# Fitting a nanobody to a winged helix regulator

The site on this winged helix family transcriptional regulator, from the Terrabacteria group, posed a problem of mixed chemistry. Hydrophobic side chains on its helices and strands lay beside arginines, glutamates and proline-rich loops. A binder had to cover the nonpolar surface while leaving nearby charges either solvated or suitably paired.

The target, possibly a single domain of the protein: MPVELTYKEFELLRFMAARPGKVFTRETLLEQVWGYDYFGGARTVDVHIRRIRSKIEREGRTYIRTVRGVGYIFEPLENPDPHLAGGDPAPKGPSH

The starting nanobody: QVQLQESGGGLVQPGGSLRLSCAASGFTDDLSIDYWVRQAPEKGLEWVSTITSDGSKVYYADSVKGRFTVSRDNAKNTLYLQMNSLKPEDAAQYYCAKLVFYPDRTVAEYRGQGTQVTVSS

In silico complex, binder last:
């Protein structure tokens, strides 16, 4: 099912999806997607991630995972167990 | 109208090789991210490998790096996964998926029916 995104939601998702399994800090995502001279704070990233999730992650599909204390990672999973979030290690992916 | 169809799965001995194919039809030349995922019995979906639509960047899960090679042939609209040095833990249903980024900022994800890889040990 196609999903329409705003310009920055689209660019953020595309950036992460092109680099799956890599953990990005909010600061890195802000810098790479909004630019080095963007005045807004890193919470802008959190808001956009939440909006992206609400639009594309449904019926048990998950694409973006929060790595607690670190940032976000694109890792397409199906039917993730929400009870694993409370202590499980962050998923591992390729570093490139 | 759009379809992804995997093929090339089968039974192989440990250390053997298989080449998976994913034929895509009905897609336009829009930007996409093509990836392989797998699911072993009683386990969740595990990401395996990703390639960008122009083939310029590839990514692998640590568990398969050095053994698997993802590639694509854009003239045939086909994605490949060459699997070498197969291990029993590689046994799974393998799916190809395509996340398409359309010019109107619409994003759509497509996934095939999968192909089974069995590694006997």

Every structure and binding effect here came from a computer model's assessment of the interface, and none was measured. Residues are numbered sequentially along each chain, without an antibody numbering scheme.

At the start, the binder's CDR3 loop paired its backbone with target V3 and L5 and lay against the helix bearing target F10 and L13. CDR1 met the same helix, while CDR2 reached the loop around target P20. Each mutant was made from, and compared with, the best binder so far, called the incumbent.

## 1. L99Q+F101H+T106E

In CDR3, L99 touched target F74, F101 nestled among target F10, L13, R14 and A17, and T106 met target P2 and V3. The model suggested that L99Q+F101H+T106E severely hindered recognition, and the starting design stayed. No reliable pose emerged. Adding polarity against largely nonpolar surface was a plausible cause, but no single mutation could be blamed.

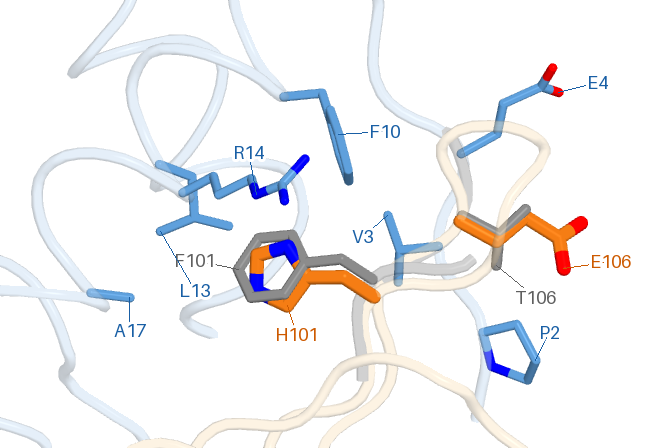
F101H and T106E, with old side chains in gray, new ones in orange, and target residues including V3, F10 and R14 in blue. Dashes in these pictures mark polar contacts in a single prediction; some don't hold up in repeat predictions, and the text doesn't count them.

## 2. K57Y

K57Y replaced a CDR2 lysine that had no lasting contact with the target. Predicted binding improved, and this mutant became the incumbent. Y57 rested against target R19; elsewhere, binder Y59 gained target G21 and binder I33 lost target A18. An aromatic ring can lie along an arginine, which probably suited this spot better than another positive charge.

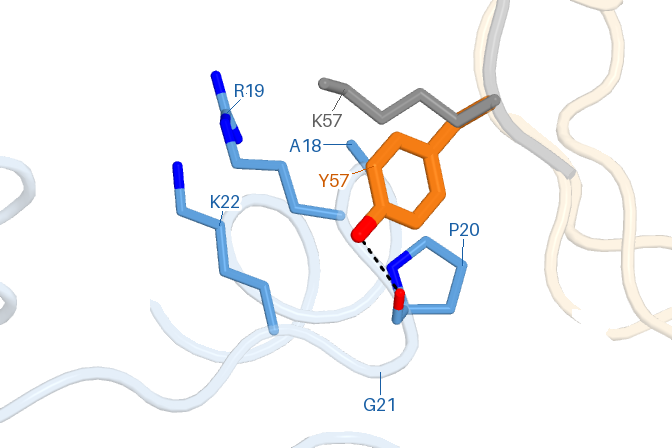
K57Y near target R19, P20 and K22, with the old binder laid onto the new pose.

## 3. L99V

Binder L99 lay against target Y63 and F74. L99V was worth a look because it impaired predicted binding, and it was dropped. V99 only grazed target Y63 and no longer reached F74. Valine is hydrophobic but shorter than leucine, so the position appeared to need reach as well as nonpolar character.

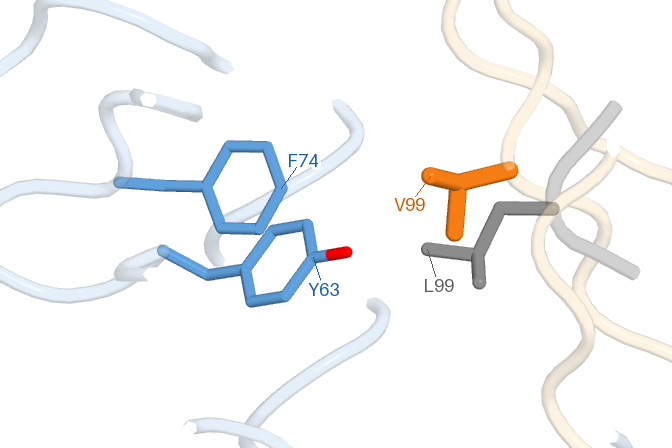
L99V beside target Y63 and F74.

## 4. F101Y

F101Y added a hydroxyl to the ring that sat among target F10, L13, R14 and A17. The model suggested that recognition suffered greatly, so F101 stayed. Without a dependable pose, the new contacts were unknown. The site may have had neither room nor a hydrogen-bond partner for the hydroxyl.

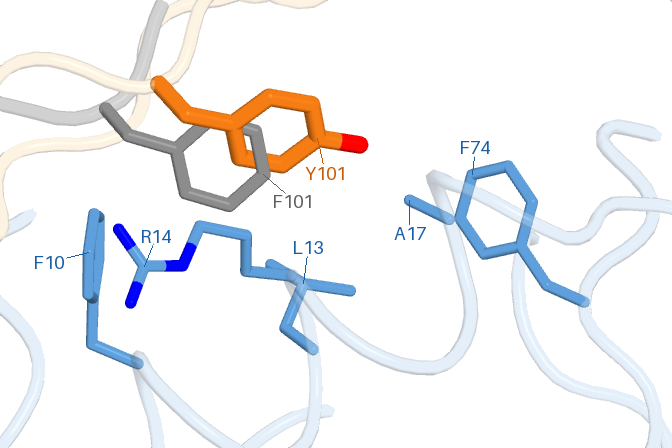
F101Y with target F10, L13, R14, A17 and F74.

## 5. Y57R

Y57R exchanged the ring resting on target R19 for an arginine. Modelled binding deteriorated, and Y57 was kept. R57 hydrogen-bonded to the backbone of target P20 but gave up the R19 contact. Both lysine and arginine thus ranked below tyrosine, suggesting that this positively charged loop preferred a neutral aromatic neighbor.

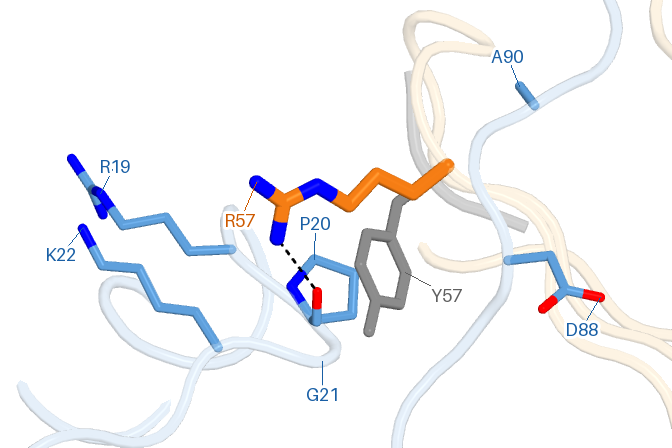
Y57R near target R19, P20 and K22, with the old binder overlaid on the new pose.

## 6. F101P

F101P removed the ring that contacted target F10, L13, R14 and A17. It merited attention because it badly impaired predicted binding, leaving the incumbent in place. The binder could not be positioned with confidence. Proline probably left the ring's space unfilled, and its constrained backbone may also have distorted CDR3.

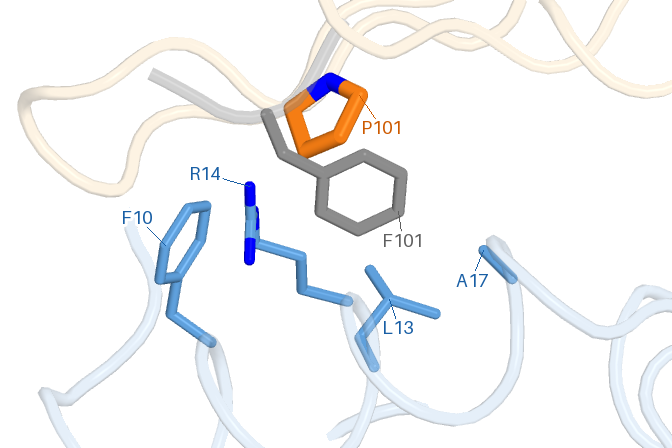
F101P with target F10, L13, R14 and A17.

## 7. L31F

In CDR1, L31 leaned on target R14. The model suggested that L31F enhanced recognition, and it joined K57Y in the incumbent. F31 kept the contact with target R14 and also reached A18. The broader, flatter side chain likely covered more of the helix surface.

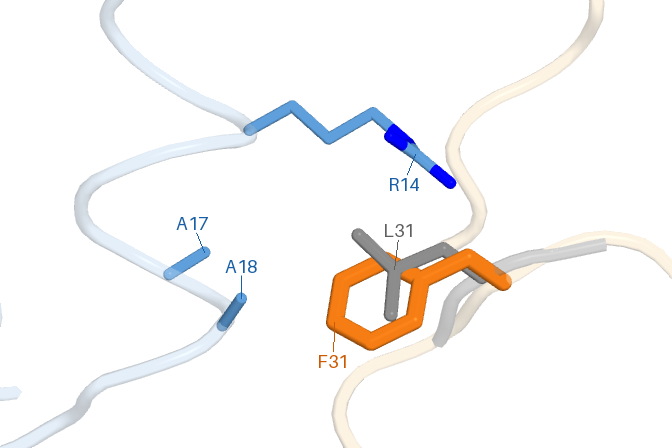
L31F beside target R14, A17 and A18.

## 8. T52S

In CDR2, T52 touched target A18. After T52S, predicted binding remained comparable, and the incumbent was unchanged. Serine, which lacks threonine's methyl group, made no persistent contact with the target. The lost contact therefore seemed to have contributed little.

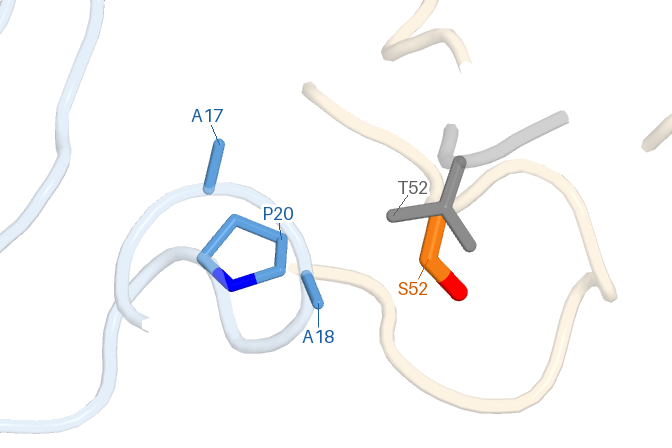
T52S near target A17, A18 and P20.

## 9. Y59H

Binder Y59 touched target G21 and E75 and hydrogen-bonded to the latter. Y59H was of interest because it hardly moved predicted binding, and the incumbent stood. H59 still met target G21 but lost E75. The hydrogen bond may have been worth little because water competes for polar groups at a protein's surface.

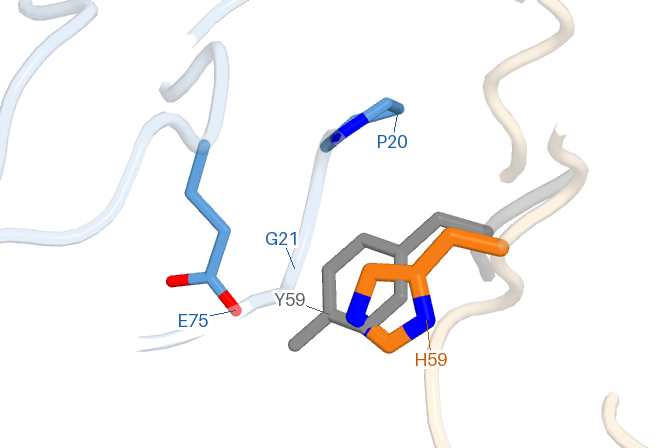
Y59H near target P20, G21 and E75.

## 10. I33V+T52S+Y59H

Binder I33 contacted target A17 and F74, T52 met target A18, and Y59 engaged target G21 and E75. The model suggested that I33V+T52S+Y59H enhanced recognition, and all three were carried forward.

V33 kept the same partners, S52 now touched target P20, and H59 held both target G21 and E75, hydrogen bond included. The smaller side chains may together have let the loops settle more comfortably. T52S and Y59H had each been neutral, but I33V was never tried alone, so its own effect could not be separated from a cooperative one.

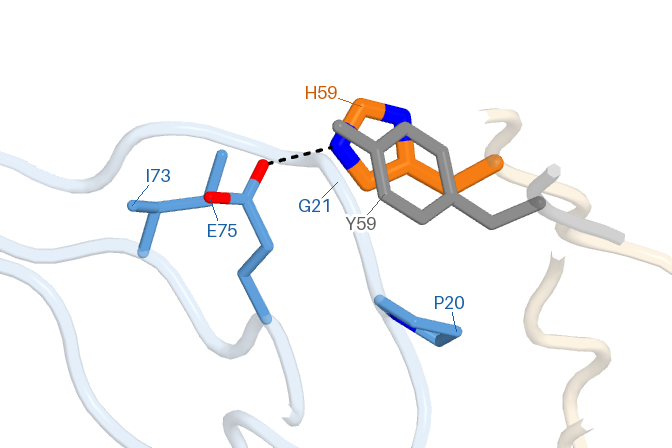
Y59H within the triple mutant, with target P20, G21, I73 and E75.

## 11. D30N

D30N removed a CDR1 charge that had no regular partner on the target. Computed binding stayed about level, and D30 remained. N30 also lacked a partner, which probably explained the indifference. Binder Y57 lost a contact with target K22 at no evident cost.

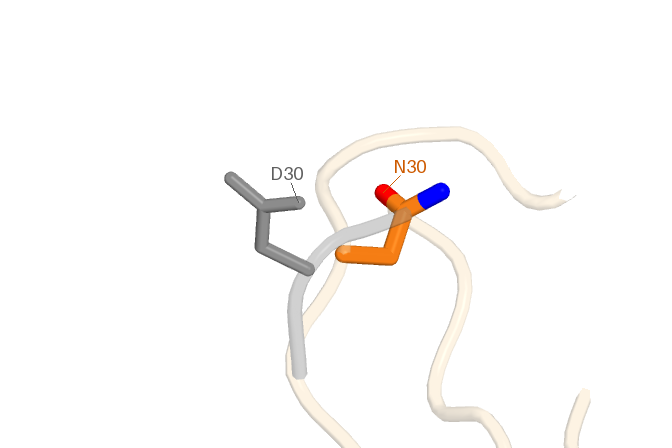
D30N, with no target residue close enough to be drawn.

## 12. F31E

Binder F31 covered target R14 and A18. F31E was worth examining because it left predicted binding about the same; the incumbent kept F31. E31 lay along target R14 and formed a salt bridge with it but lost A18, while binder Y57 lost target K22. Charge pairing seemingly made up for the missing ring, offering a second way to engage one arginine.

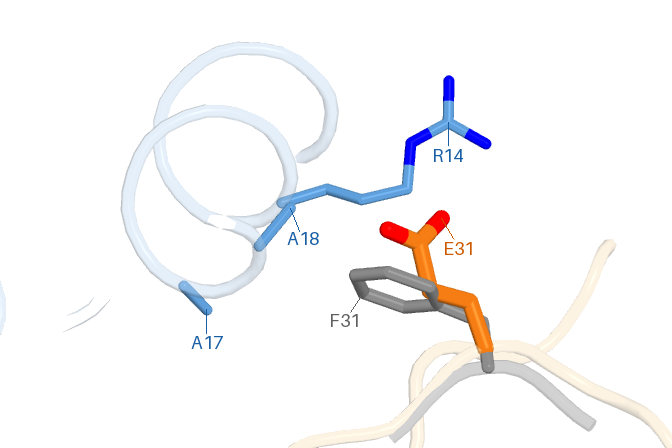
F31E beside target R14, A17 and A18.

## 13. F31Y+R105Y+V107F

Binder F31 met target R14 and A18. Binder R105 hydrogen-bonded to the backbone of target L5 and touched Y7 and F10. Binder V107 paired backbones with target V3 and sat against L5, F10 and L13. The model suggested that F31Y+R105Y+V107F hindered recognition, and the set was dropped.

Both backbone pairings survived, but Y105 lacked arginine's additional bond to target L5, and Y31 lost target A18. F107 traded target L5 and F10 for I56 and Y63. The pose shifted, separating binder V33 from target F74 and binder S52 from target P20. Added bulk may have displaced the binder, though no mutation was isolated.

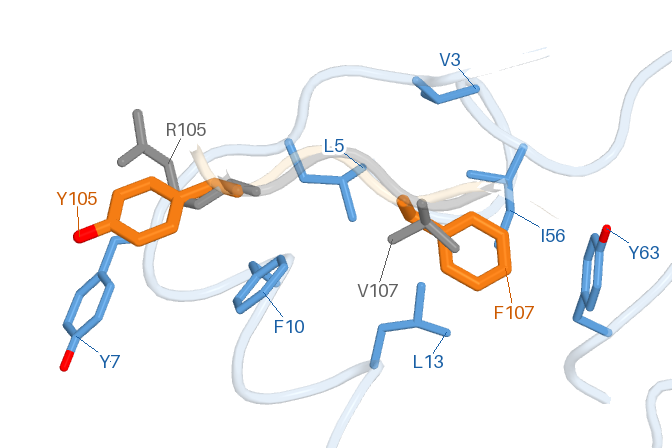
V107F and R105Y with target V3, L5, Y7, F10, L13, I56 and Y63.

## 14. F31D+Y35H+H59N

Binder F31 touched target R14 and A18, Y35 rested on target P76, and H59 met target G21 and E75. After F31D+Y35H+H59N, predicted binding deteriorated sharply, and the incumbent stayed.

D31 formed a salt bridge with target R14, H35 still touched target P76, and N59 hydrogen-bonded to the backbone of target P20. The binder moved, and its V33, S52 and Y57 lost target F74, P20 and K22, respectively. The new polar bonds apparently could not repay the combined loss of ring surface.

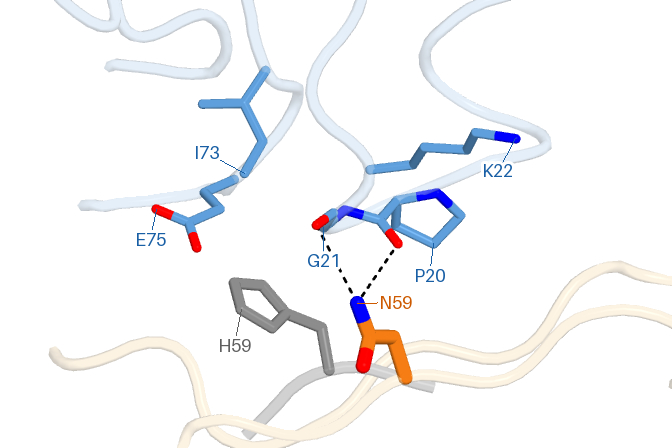
H59N with target P20, G21, K22, I73 and E75.

## 15. E109L

In CDR3, E109 formed a salt bridge with target R61 while lying near the like charge of target E78. E109L deserved a look because it greatly impaired predicted binding, so E109 was kept. L109 touched target Y63, but the pose changed: binder L99, V33 and S52 lost target Y63, F74 and P20, respectively. The salt bridge had probably helped orient the binder, outweighing any repulsion.

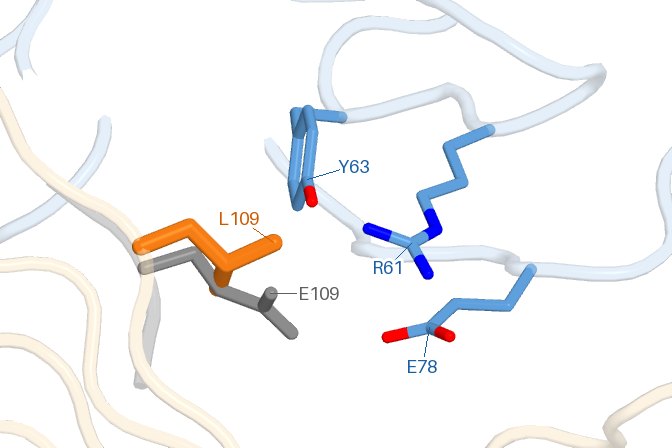
E109L with target R61, Y63 and E78.

## 16. T106S

Binder T106 lay against target V3 and E4. The model suggested that T106S did not appreciably affect recognition, and it was not adopted. S106 kept only target E4. The methyl group likely mattered little in a stretch held by its neighbors' backbone hydrogen bonds.

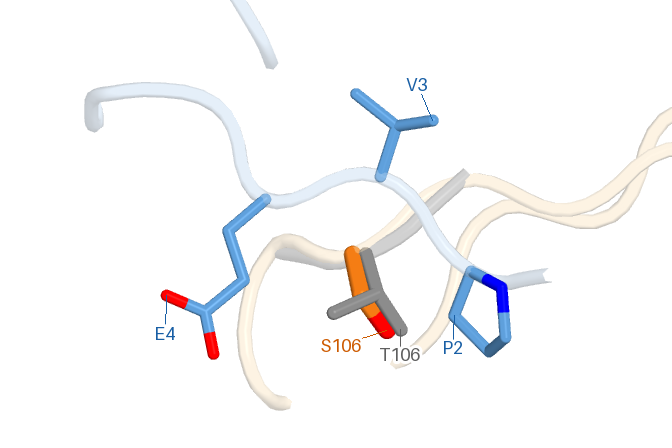
T106S beside target P2, V3 and E4.

## 17. H59T

Binder H59 touched target G21 and hydrogen-bonded to target E75. After H59T, modelled binding remained comparable, and H59 stayed. T59 merely brushed target P20 and G21. As with Y59H alone, the bond to target E75 appeared dispensable.

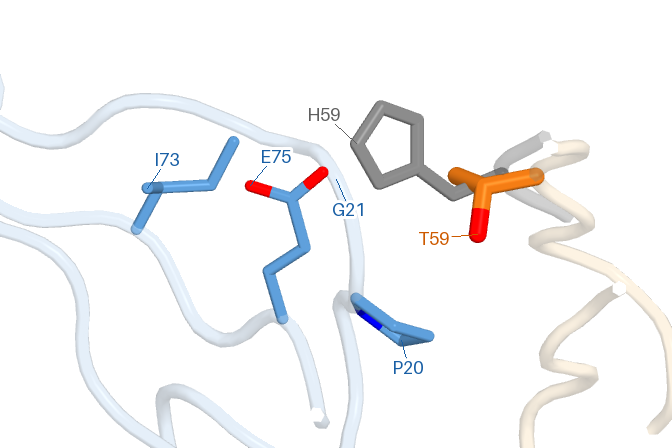
H59T near target P20, G21, I73 and E75.

## The best design and what the target wanted

Mutant 10 remained the incumbent and was the best design overall. It differed from the start by L31F+I33V+T52S+K57Y+Y59H and was predicted to bind far better, through a confidently modelled interface.

Its sequence: QVQLQESGGGLVQPGGSLRLSCAASGFTDDFSVDYWVRQAPEKGLEWVSTISSDGSYVHYADSVKGRFTVSRDNAKNTLYLQMNSLKPEDAAQYYCAKLVFYPDRTVAEYRGQGTQVTVSS

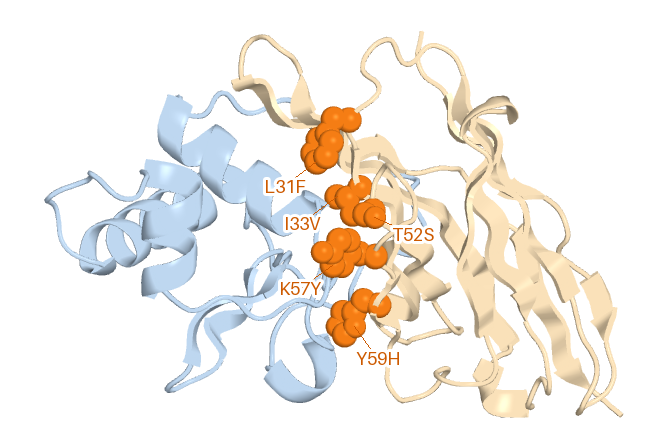
The whole final complex, with the target pale blue, the binder pale orange, and side chains that differ from the start as orange spheres.

The predictions favored a closely fitted CDR3. Binder position 101 needed phenylalanine against target F10, L13, R14 and A17, with tyrosine and proline both very costly. Position 99 favored leucine's reach toward target Y63 and F74, and position 109 favored glutamate paired with target R61. Binder R105 and V107 supplied backbone pairing with target L5 and V3, though neither was varied alone.

Around this core, the predictions favored suitable partners for the target's arginines: tyrosine at binder position 57 for target R19, and phenylalanine or glutamate at position 31 for target R14. Binder V33, S52 and H59 were favored as a set, while positions 30, 52, 59 and 106 tolerated the single mutations tried.

The predictions argued against a positive charge at binder position 57, a shorter side chain at 99, and loss of the salt bridge at 109. They also disfavored the combinations that made CDR3 more polar, added bulk along its paired backbone, or replaced contacting rings with smaller polar groups.